Interviewer: The target is a DUF4649 domain-containing protein from Enterococcus: MLEIHYLKNGSKEIATVESPERFLASQYLEVPPFEDHYPVEEVFLDGKRITLRDRTISGLFNYLNTK

The starting nanobody, numbered sequentially along its chain, is: QVQLQESGGGLVQAGDSLRLSCAASGRTSSIKLMGWFRQAPGKEREFVAGIGRSSSSTHYADFVKGRFTISRDNVKNTVYLQMNSLKPEDTAVYYCAAFAGGIFRLTADSVDYWGQGTQVTVSS

Predicted starting complex, target first:
Amino acid sequence: MLEIHYLKNGSKEIATVESPERFLASQYLEVPPFEDHYPVEEVFLDGKRITLRDRTISGLFNYLNTK
Amino acid sequence: QVQLQESGGGLVQAGDSLRLSCAASGRTSSIKLMGWFRQAPGKEREFVAGIGRSSSSTHYADFVKGRFTISRDNVKNTVYLQMNSLKPEDTAVYYCAAFAGGIFRLTADSVDYWGQGTQVTVSS
């Protein structure tokens, strides 16, 4: 399970996504649930903290897309 | 569906500690985050602390300032709030809360399940 802590227009939200594949697929939707520029504060994948070089939704996408 | 049962509240003196417990039962696999809210007389419920499925996924309101620690026992489906250095301002009914949504904010309107509440009273 992927747990994403991000800012949407300055407000903190927490999203839980069942898998990295579901997150990646969601970003190809006509209206993705997460905009690329949203800042990302923390990410946990299966309970383990992920460190992002680019702390945005697009940075998370790129990180997961190389694994 | 999900039932939450708090315990551990009481009357204490300023500077004292209390540990609150919240046991979850029912369809607990749907829970994404558990935590605590509090409500003082005449105020709205406010977020205190929360813990995700990972014990490292911890969240604290700013007023906590390191005085409270949230923890989880996954075997017992129980969440604990260790409250240290209590102040009279901490006097409130403390509610266990569970979040089961896919996307949520740490606010009362995002909570899916509430406990009955436990009173914490801190005298000066």
């Amino acid at each position: 399970m992927l747990e994403i802590h991000y800012l949407k227009n300055g407000s903190k939200e927490i999203a839980t996504v069942e898998s990295p594949e579901r997150f990646l697929a969601s970003q190809y939707l006509e209206v993705p649930p997460f905009e690329d520029h949203y800042p990302v504060e923390e990410v946990f994948l299966d309970g383990k903290r992920i460190t992002l070089r680019d702390r945005t939704i697009s940075g998370l996408f790129n990180y997961l897309n190389t694994k | 569906q999900v039932q939450l049962q708090e315990s551990g509240g009481g009357l204490v003196q300023a500077g004292d500690s209390l540990r609150l417990s919240c046991a979850a039962s029912g369809r607990t696999s749907s829970i994404k985050l558990m935590g605590w809210f509090r409500q003082a007389p005449g105020k709205e419920r406010e977020f205190v602390a929360g813990i995700g499925r990972s014990s490292s996924s911890t969240h604290y309101a700013d007023f906590v300032k390191g005085r409270f620690t949230i923890s989880r026992d996954n075997v017992k489906n129980t969440v604990y709030l260790q409250m240290n250095s209590l102040k009279p301002e901490d006097t409130a009914v403390y509610y266990c809360a569970a979040f089961a949504g896919g996307i949520f904010r740490l606010t009362a309107d995002s909570v899916d399940y509430w406990g009955q509440g436990t009173q914490v009273t801190v005298s000066s």

All structures and binding effects here are predicted by computation, not measured.

In the first round, what does S54G in the binder's CDR2 do?

Designer: It leaves predicted binding about the same, so the start remains the reference, the best design so far. Serine hydrogen-bonds to the backbone of target G47, while glycine only grazes that residue. Bonds to target T16 and K12 also disappear, at no evident cost.

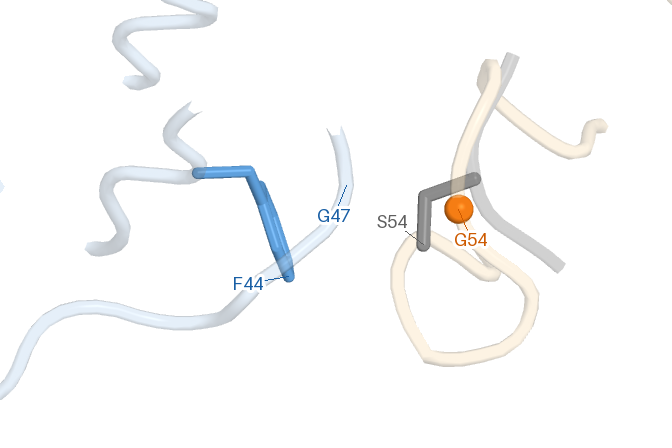
S54G beside target F44 and G47, with the old side chain gray, the new orange and target residues blue. Here and below, any dashes link polar atoms that lie close in one sampled model; the text goes by what most predictions agree on, which may be fewer bonds.

Interviewer: What about G102W, I103L and F104L in CDR3?

Designer: They bring a large predicted loss. In the reference, G102 and F104 pair backbone to backbone with the target strand at T16 and I14, while I103 rests against target E13, A15 and F34. The variant has no reliable placement, and I cannot single out one change.

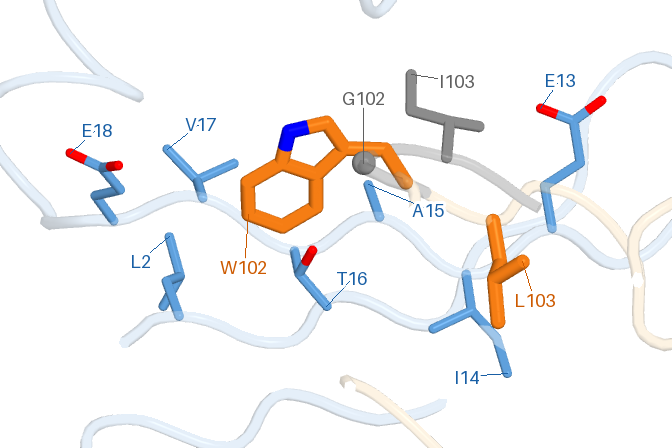
G102W and I103L laid onto the reference pose, near target E13, A15 and T16.

Interviewer: And S54Y with F104V and R105Q?

Designer: The calculation favors this set, and it becomes the reference. Y54 trades the bond to target G47 for contact with target M1 and T16, and neighboring S55 now reaches target E3 and F44. V104 keeps the backbone pairing with target I14 despite losing the packing there, and Q105 adds a hydrogen bond to target E13. Some contacts with target T16 and H5 are lost elsewhere.

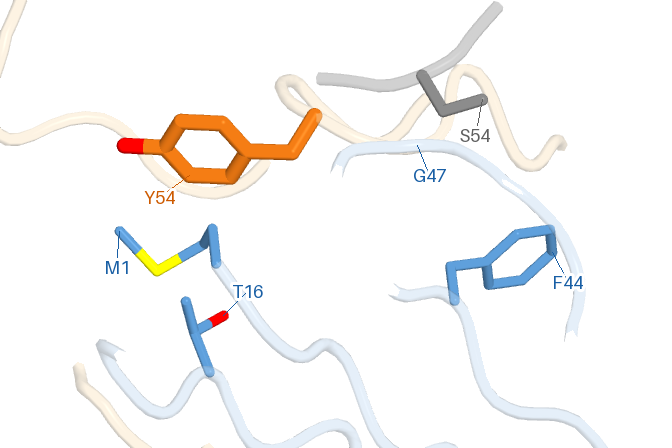
S54Y among target M1, T16, F44 and G47.

Interviewer: How do G52L, S55T and S57N fare?

Designer: By the model, that design is far less likely to bind, and its position is uncertain. Both original serines hydrogen-bond to target E3 and lie against F44, while G52 just brushes E3. I infer that this part of CDR2 has little room for larger side chains.

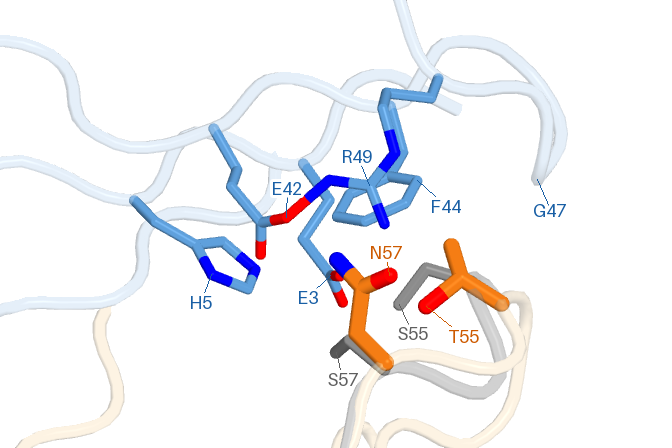
S55T and S57N overlaid on the reference pose, near target E3, H5 and F44.

Interviewer: What happens with S55W, H59S and V104R?

Designer: They are predicted to impair binding severely, and no dependable complex emerges. Tryptophan removes the hydroxyl that bonds to target E3, serine may be too short to replace H59's bond to target K12, and arginine brings charge beside the target's nonpolar I14. Any of these could contribute.

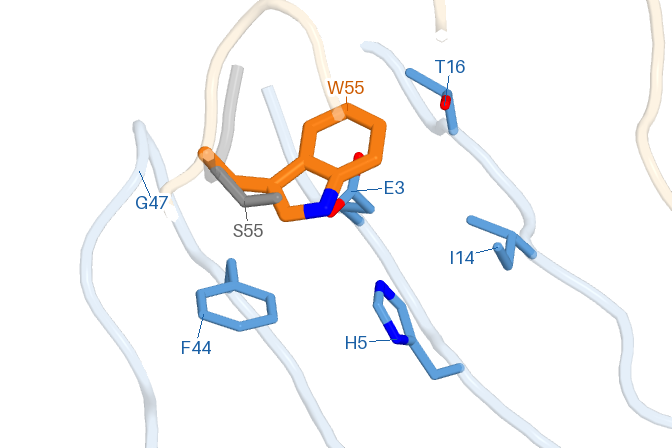
S55W placed on the reference pose, with target E3, F44 and G47.

Interviewer: Where do Y54I, V104I and Q105R lead?

Designer: To a predicted gain, and all three carry forward. I54 keeps the contact with target M1, a natural partner for an aliphatic side chain, but leaves target T16, to which binder K32 regains its hydrogen bond. I104 preserves the backbone pairing. R105 lies against target E13 without glutamine's hydrogen bond, though their charges are complementary.

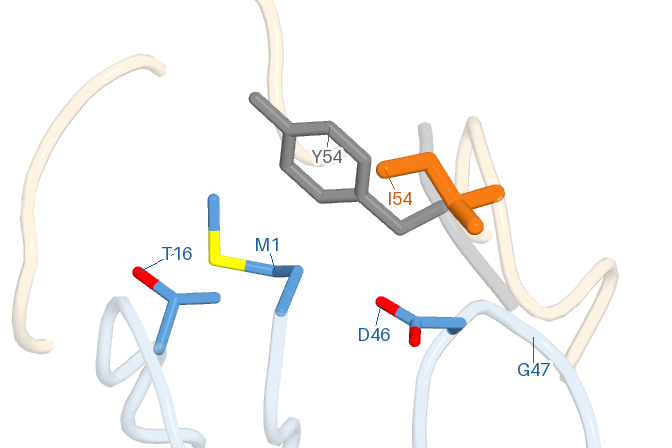
Y54I near target M1, T16, D46 and G47.

Interviewer: What does I104F do alone?

Designer: Predicted binding is essentially unchanged, so I104 stays. Phenylalanine and binder L106 both gain contact with target I14, apparently to little benefit, and the backbone pairing persists. This variant differs from the start only by S54I, which suggests that position 54 accounts for much of the progress so far.

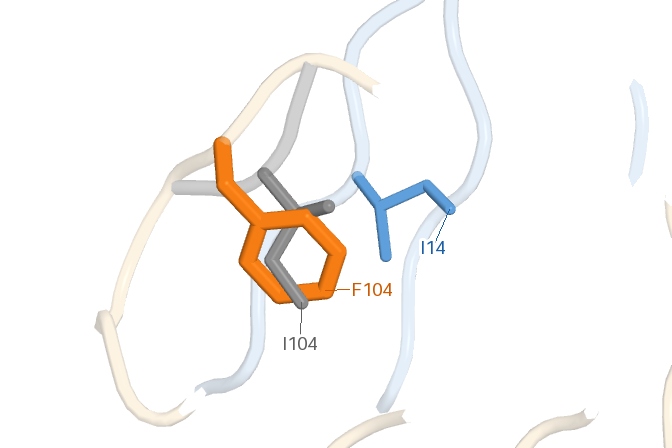
I104F beside target I14.

Interviewer: And G102Y alone?

Designer: It is predicted to improve binding and joins the reference. Tyrosine retains the backbone pairing with target T16, bonds to it further through the backbone, and adds packing that glycine lacks. Binder G101 also bonds to T16 now, and I54 reaches target D46. The ring plausibly helps seat CDR3 along the strand.

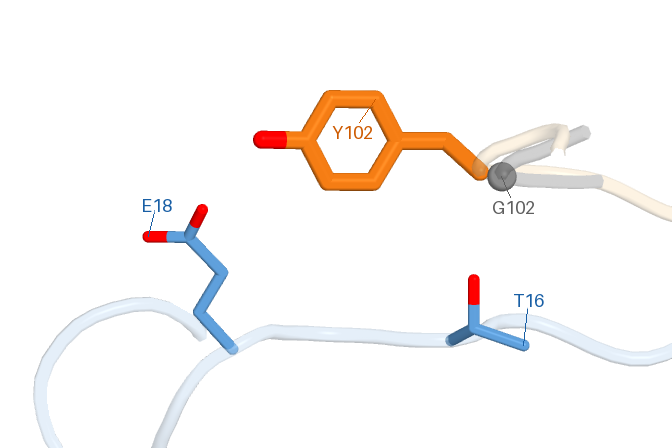
G102Y with target T16 and E18.

Interviewer: What comes of L33Y, I54D and I103V?

Designer: The calculation strongly disfavors them. Y33 gains contact with target I14, but the shorter V103 loses target A15 and F34. D54 leaves target M1 and D46 for the G47 backbone, perhaps because its charge suits neither a nonpolar nor an acidic neighbor. Binder S55 also lets go of target E3 and F44, and K32 loses its bond to target T16.

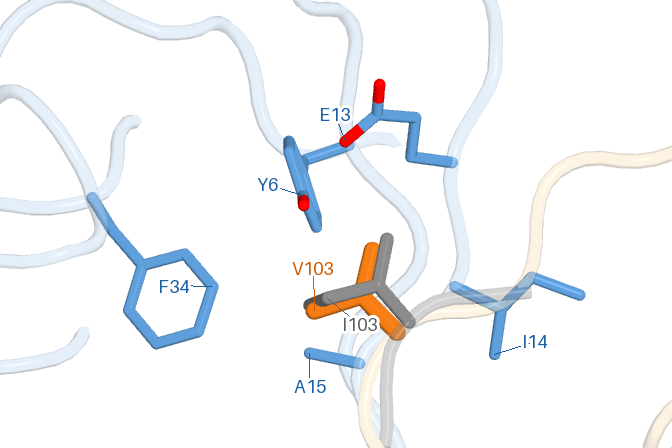
I103V near target E13, A15 and F34.

Interviewer: Suppose the changes are G101I, Y102I and I103L.

Designer: The predicted loss is large, with no trustworthy arrangement of the partners. These positions normally hold target T16 and the patch around A15 and F34. Adjacent beta-branched residues might distort the loop, or leucine might fit the patch poorly.

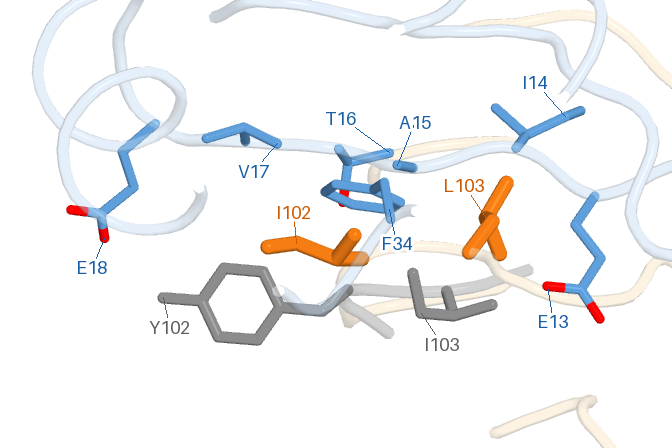
Y102I and I103L superposed on the reference pose, near target A15, T16 and F34.

Interviewer: What about just G101Q?

Designer: That alone makes binding much less likely, by the model. Glycine's backbone bond to target T16 disappears, and glutamine finds no lasting partner. Binder K32 also loses its bond to T16 and its contact with target M1. The loop may need a shape, or a tight fit, that glycine allows.

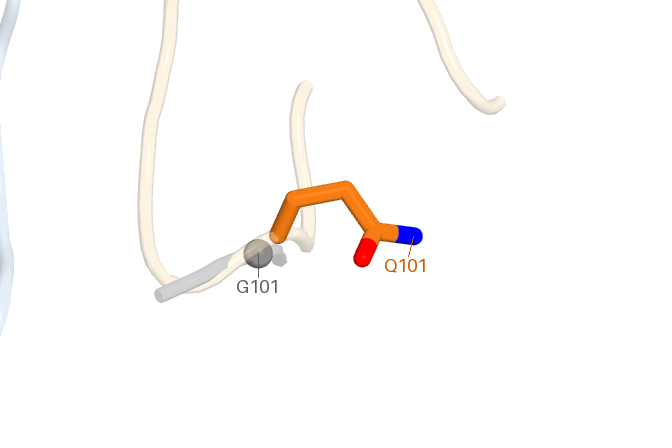
G101Q, with no target residue close enough to be drawn.

Interviewer: How does the round with K32H, S55K and R105W go?

Designer: It is heavily disfavored by the calculation. The binder sits differently, with W105 leaving target E13 to bond to target Y6 and lean on A15, P33 and F34. Meanwhile, position 32 loses target M1 and T16, and position 55 loses target E3 and F44. The new aromatic contacts evidently do not compensate.

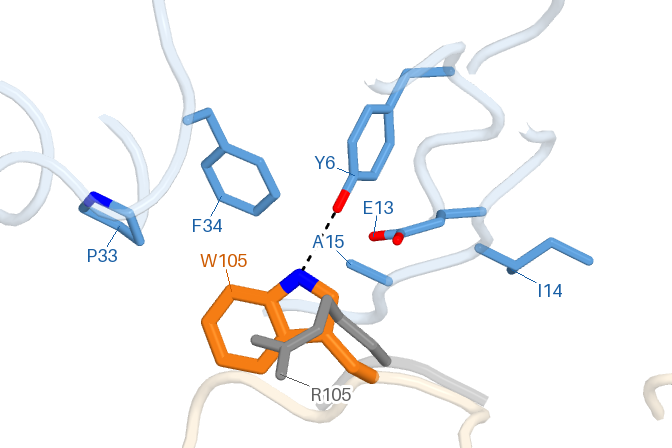
R105W with the old binder laid onto the new pose, near target Y6, A15, P33 and F34.

Interviewer: And S55Y, G101H and Y102R?

Designer: Together they are predicted to impair binding greatly. The model cannot place this variant with confidence. It gives up the small serine beside target E3 and both the glycine and the tyrosine at target T16, so CDR2 and CDR3 may each be disturbed.

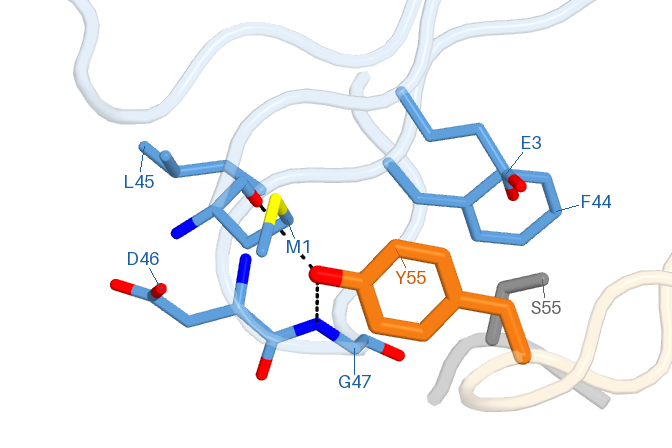
S55Y near target M1, E3 and F44.

Interviewer: What follows from S29D, I54S and Y102E?

Designer: A large predicted loss. Position 29 has no persistent contact either way. S54 returns to target G47, and S55 loses target E3 and F44, as it does alongside D54. E102 keeps the backbone pairing with target T16 but loses tyrosine's packing, and G101's bond goes too. Repulsion from nearby target E18 is also possible.

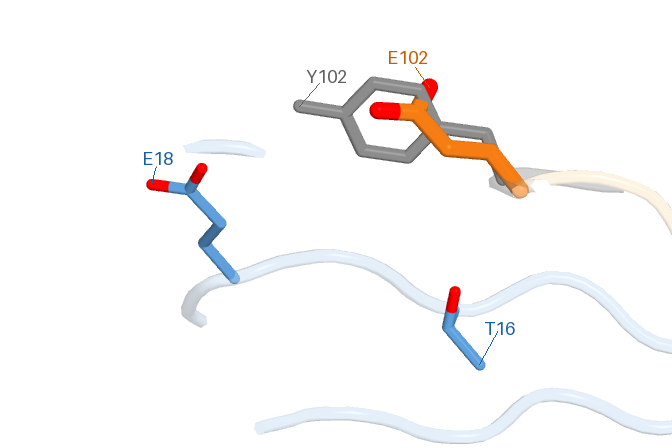
Y102E beside target T16 and E18.

Interviewer: How about K32N, S55Y and G101L?

Designer: The model finds this design far less likely to bind and gives it no convincing position. Asparagine may not match lysine's reach to target M1 and T16, while tyrosine and leucine add bulk where small residues bond to target E3 and T16.

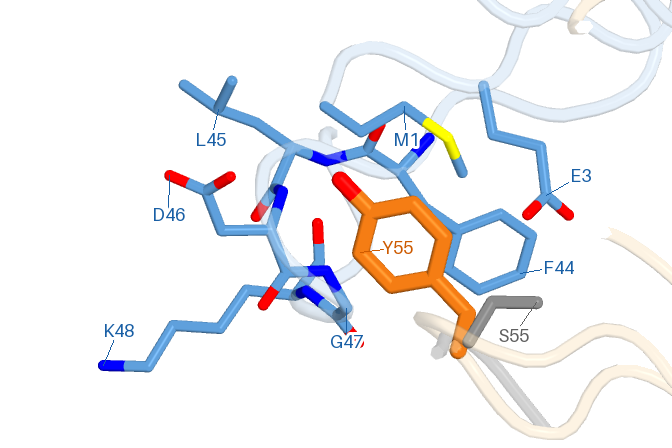
S55Y set onto the reference pose, with target E3, F44 and D46.

Interviewer: What do K32H, I103F and R105K give?

Designer: They are strongly disfavored by the calculation. K32's contacts with target M1 and T16, I103's fit against target A15 and F34, and R105's contact with target E13 are all at stake. Without a reliable structure, the contacts cannot tell us which matters.

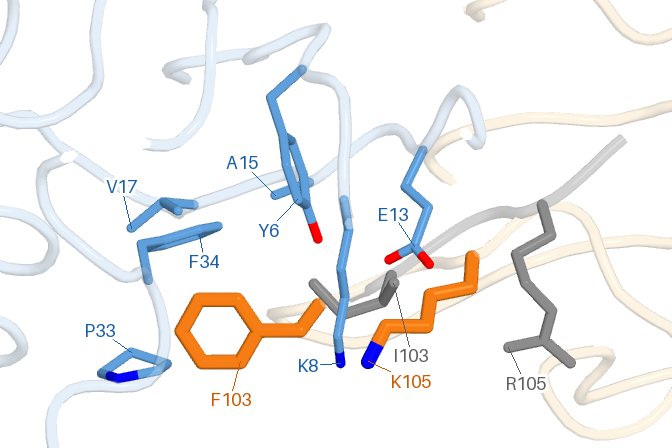
I103F and R105K near target E13, A15 and F34.

Interviewer: And H59Y, Y102N and I103E?

Designer: The result is a steep predicted loss, with the binding arrangement unresolved. The changes replace the histidine that bonds to target K12 and the ring against target T16. They also put a carboxylate by the target's nonpolar A15 and F34 and acidic E13, a plausible mismatch.

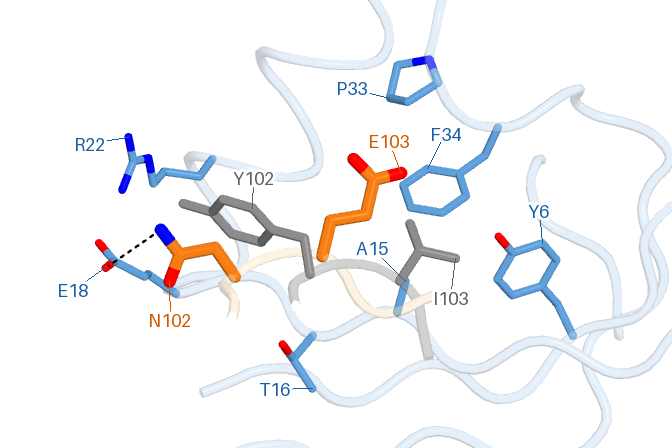
Y102N and I103E near target A15, T16 and F34.

Interviewer: Which design comes out best overall?

Designer: The reference established by G102Y, which is far more likely to bind than the start, by the model, and has a confidently predicted interface. It carries S54I, G102Y and F104I: QVQLQESGGGLVQAGDSLRLSCAASGRTSSIKLMGWFRQAPGKEREFVAGIGRISSSTHYADFVKGRFTISRDNVKNTVYLQMNSLKPEDTAVYYCAAFAGYIIRLTADSVDYWGQGTQVTVSS

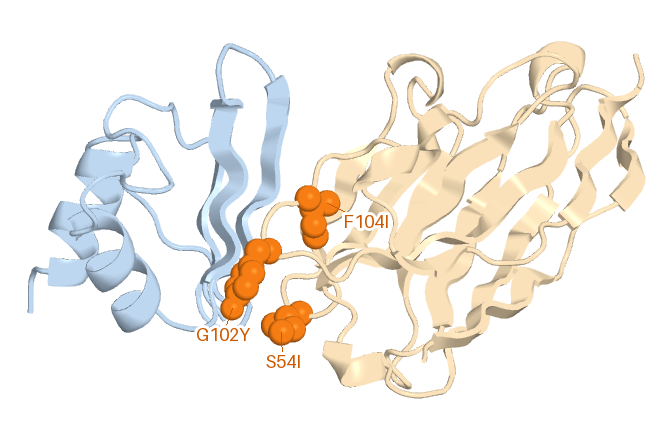
The final complex, with the target pale blue, the binder pale orange and side chains that differ from the start as orange spheres.

Interviewer: What does this target want from a binder?

Designer: The predictions favor a CDR3 whose backbone pairs with the target strand at I14 and T16. That goes with glycine at 101 and tyrosine at 102, both supported by single changes. Position 104 accepts isoleucine or phenylalanine about equally. Isoleucine at 103 covers target A15 and F34, although its replacements all come with other changes.

In CDR2, they favor a hydrophobic residue at 54 against target M1, and small serines at 55 and 57 for target E3 and F44. Binder K32, H59 and R105 complete the interface, offering polar side chains to target T16, K12 and E13, respectively.

They argue against replacing G101 and, less directly because the changes come in groups, against bulk at 55, acidic residues at 54, 102 or 103, and shorter side chains at 32.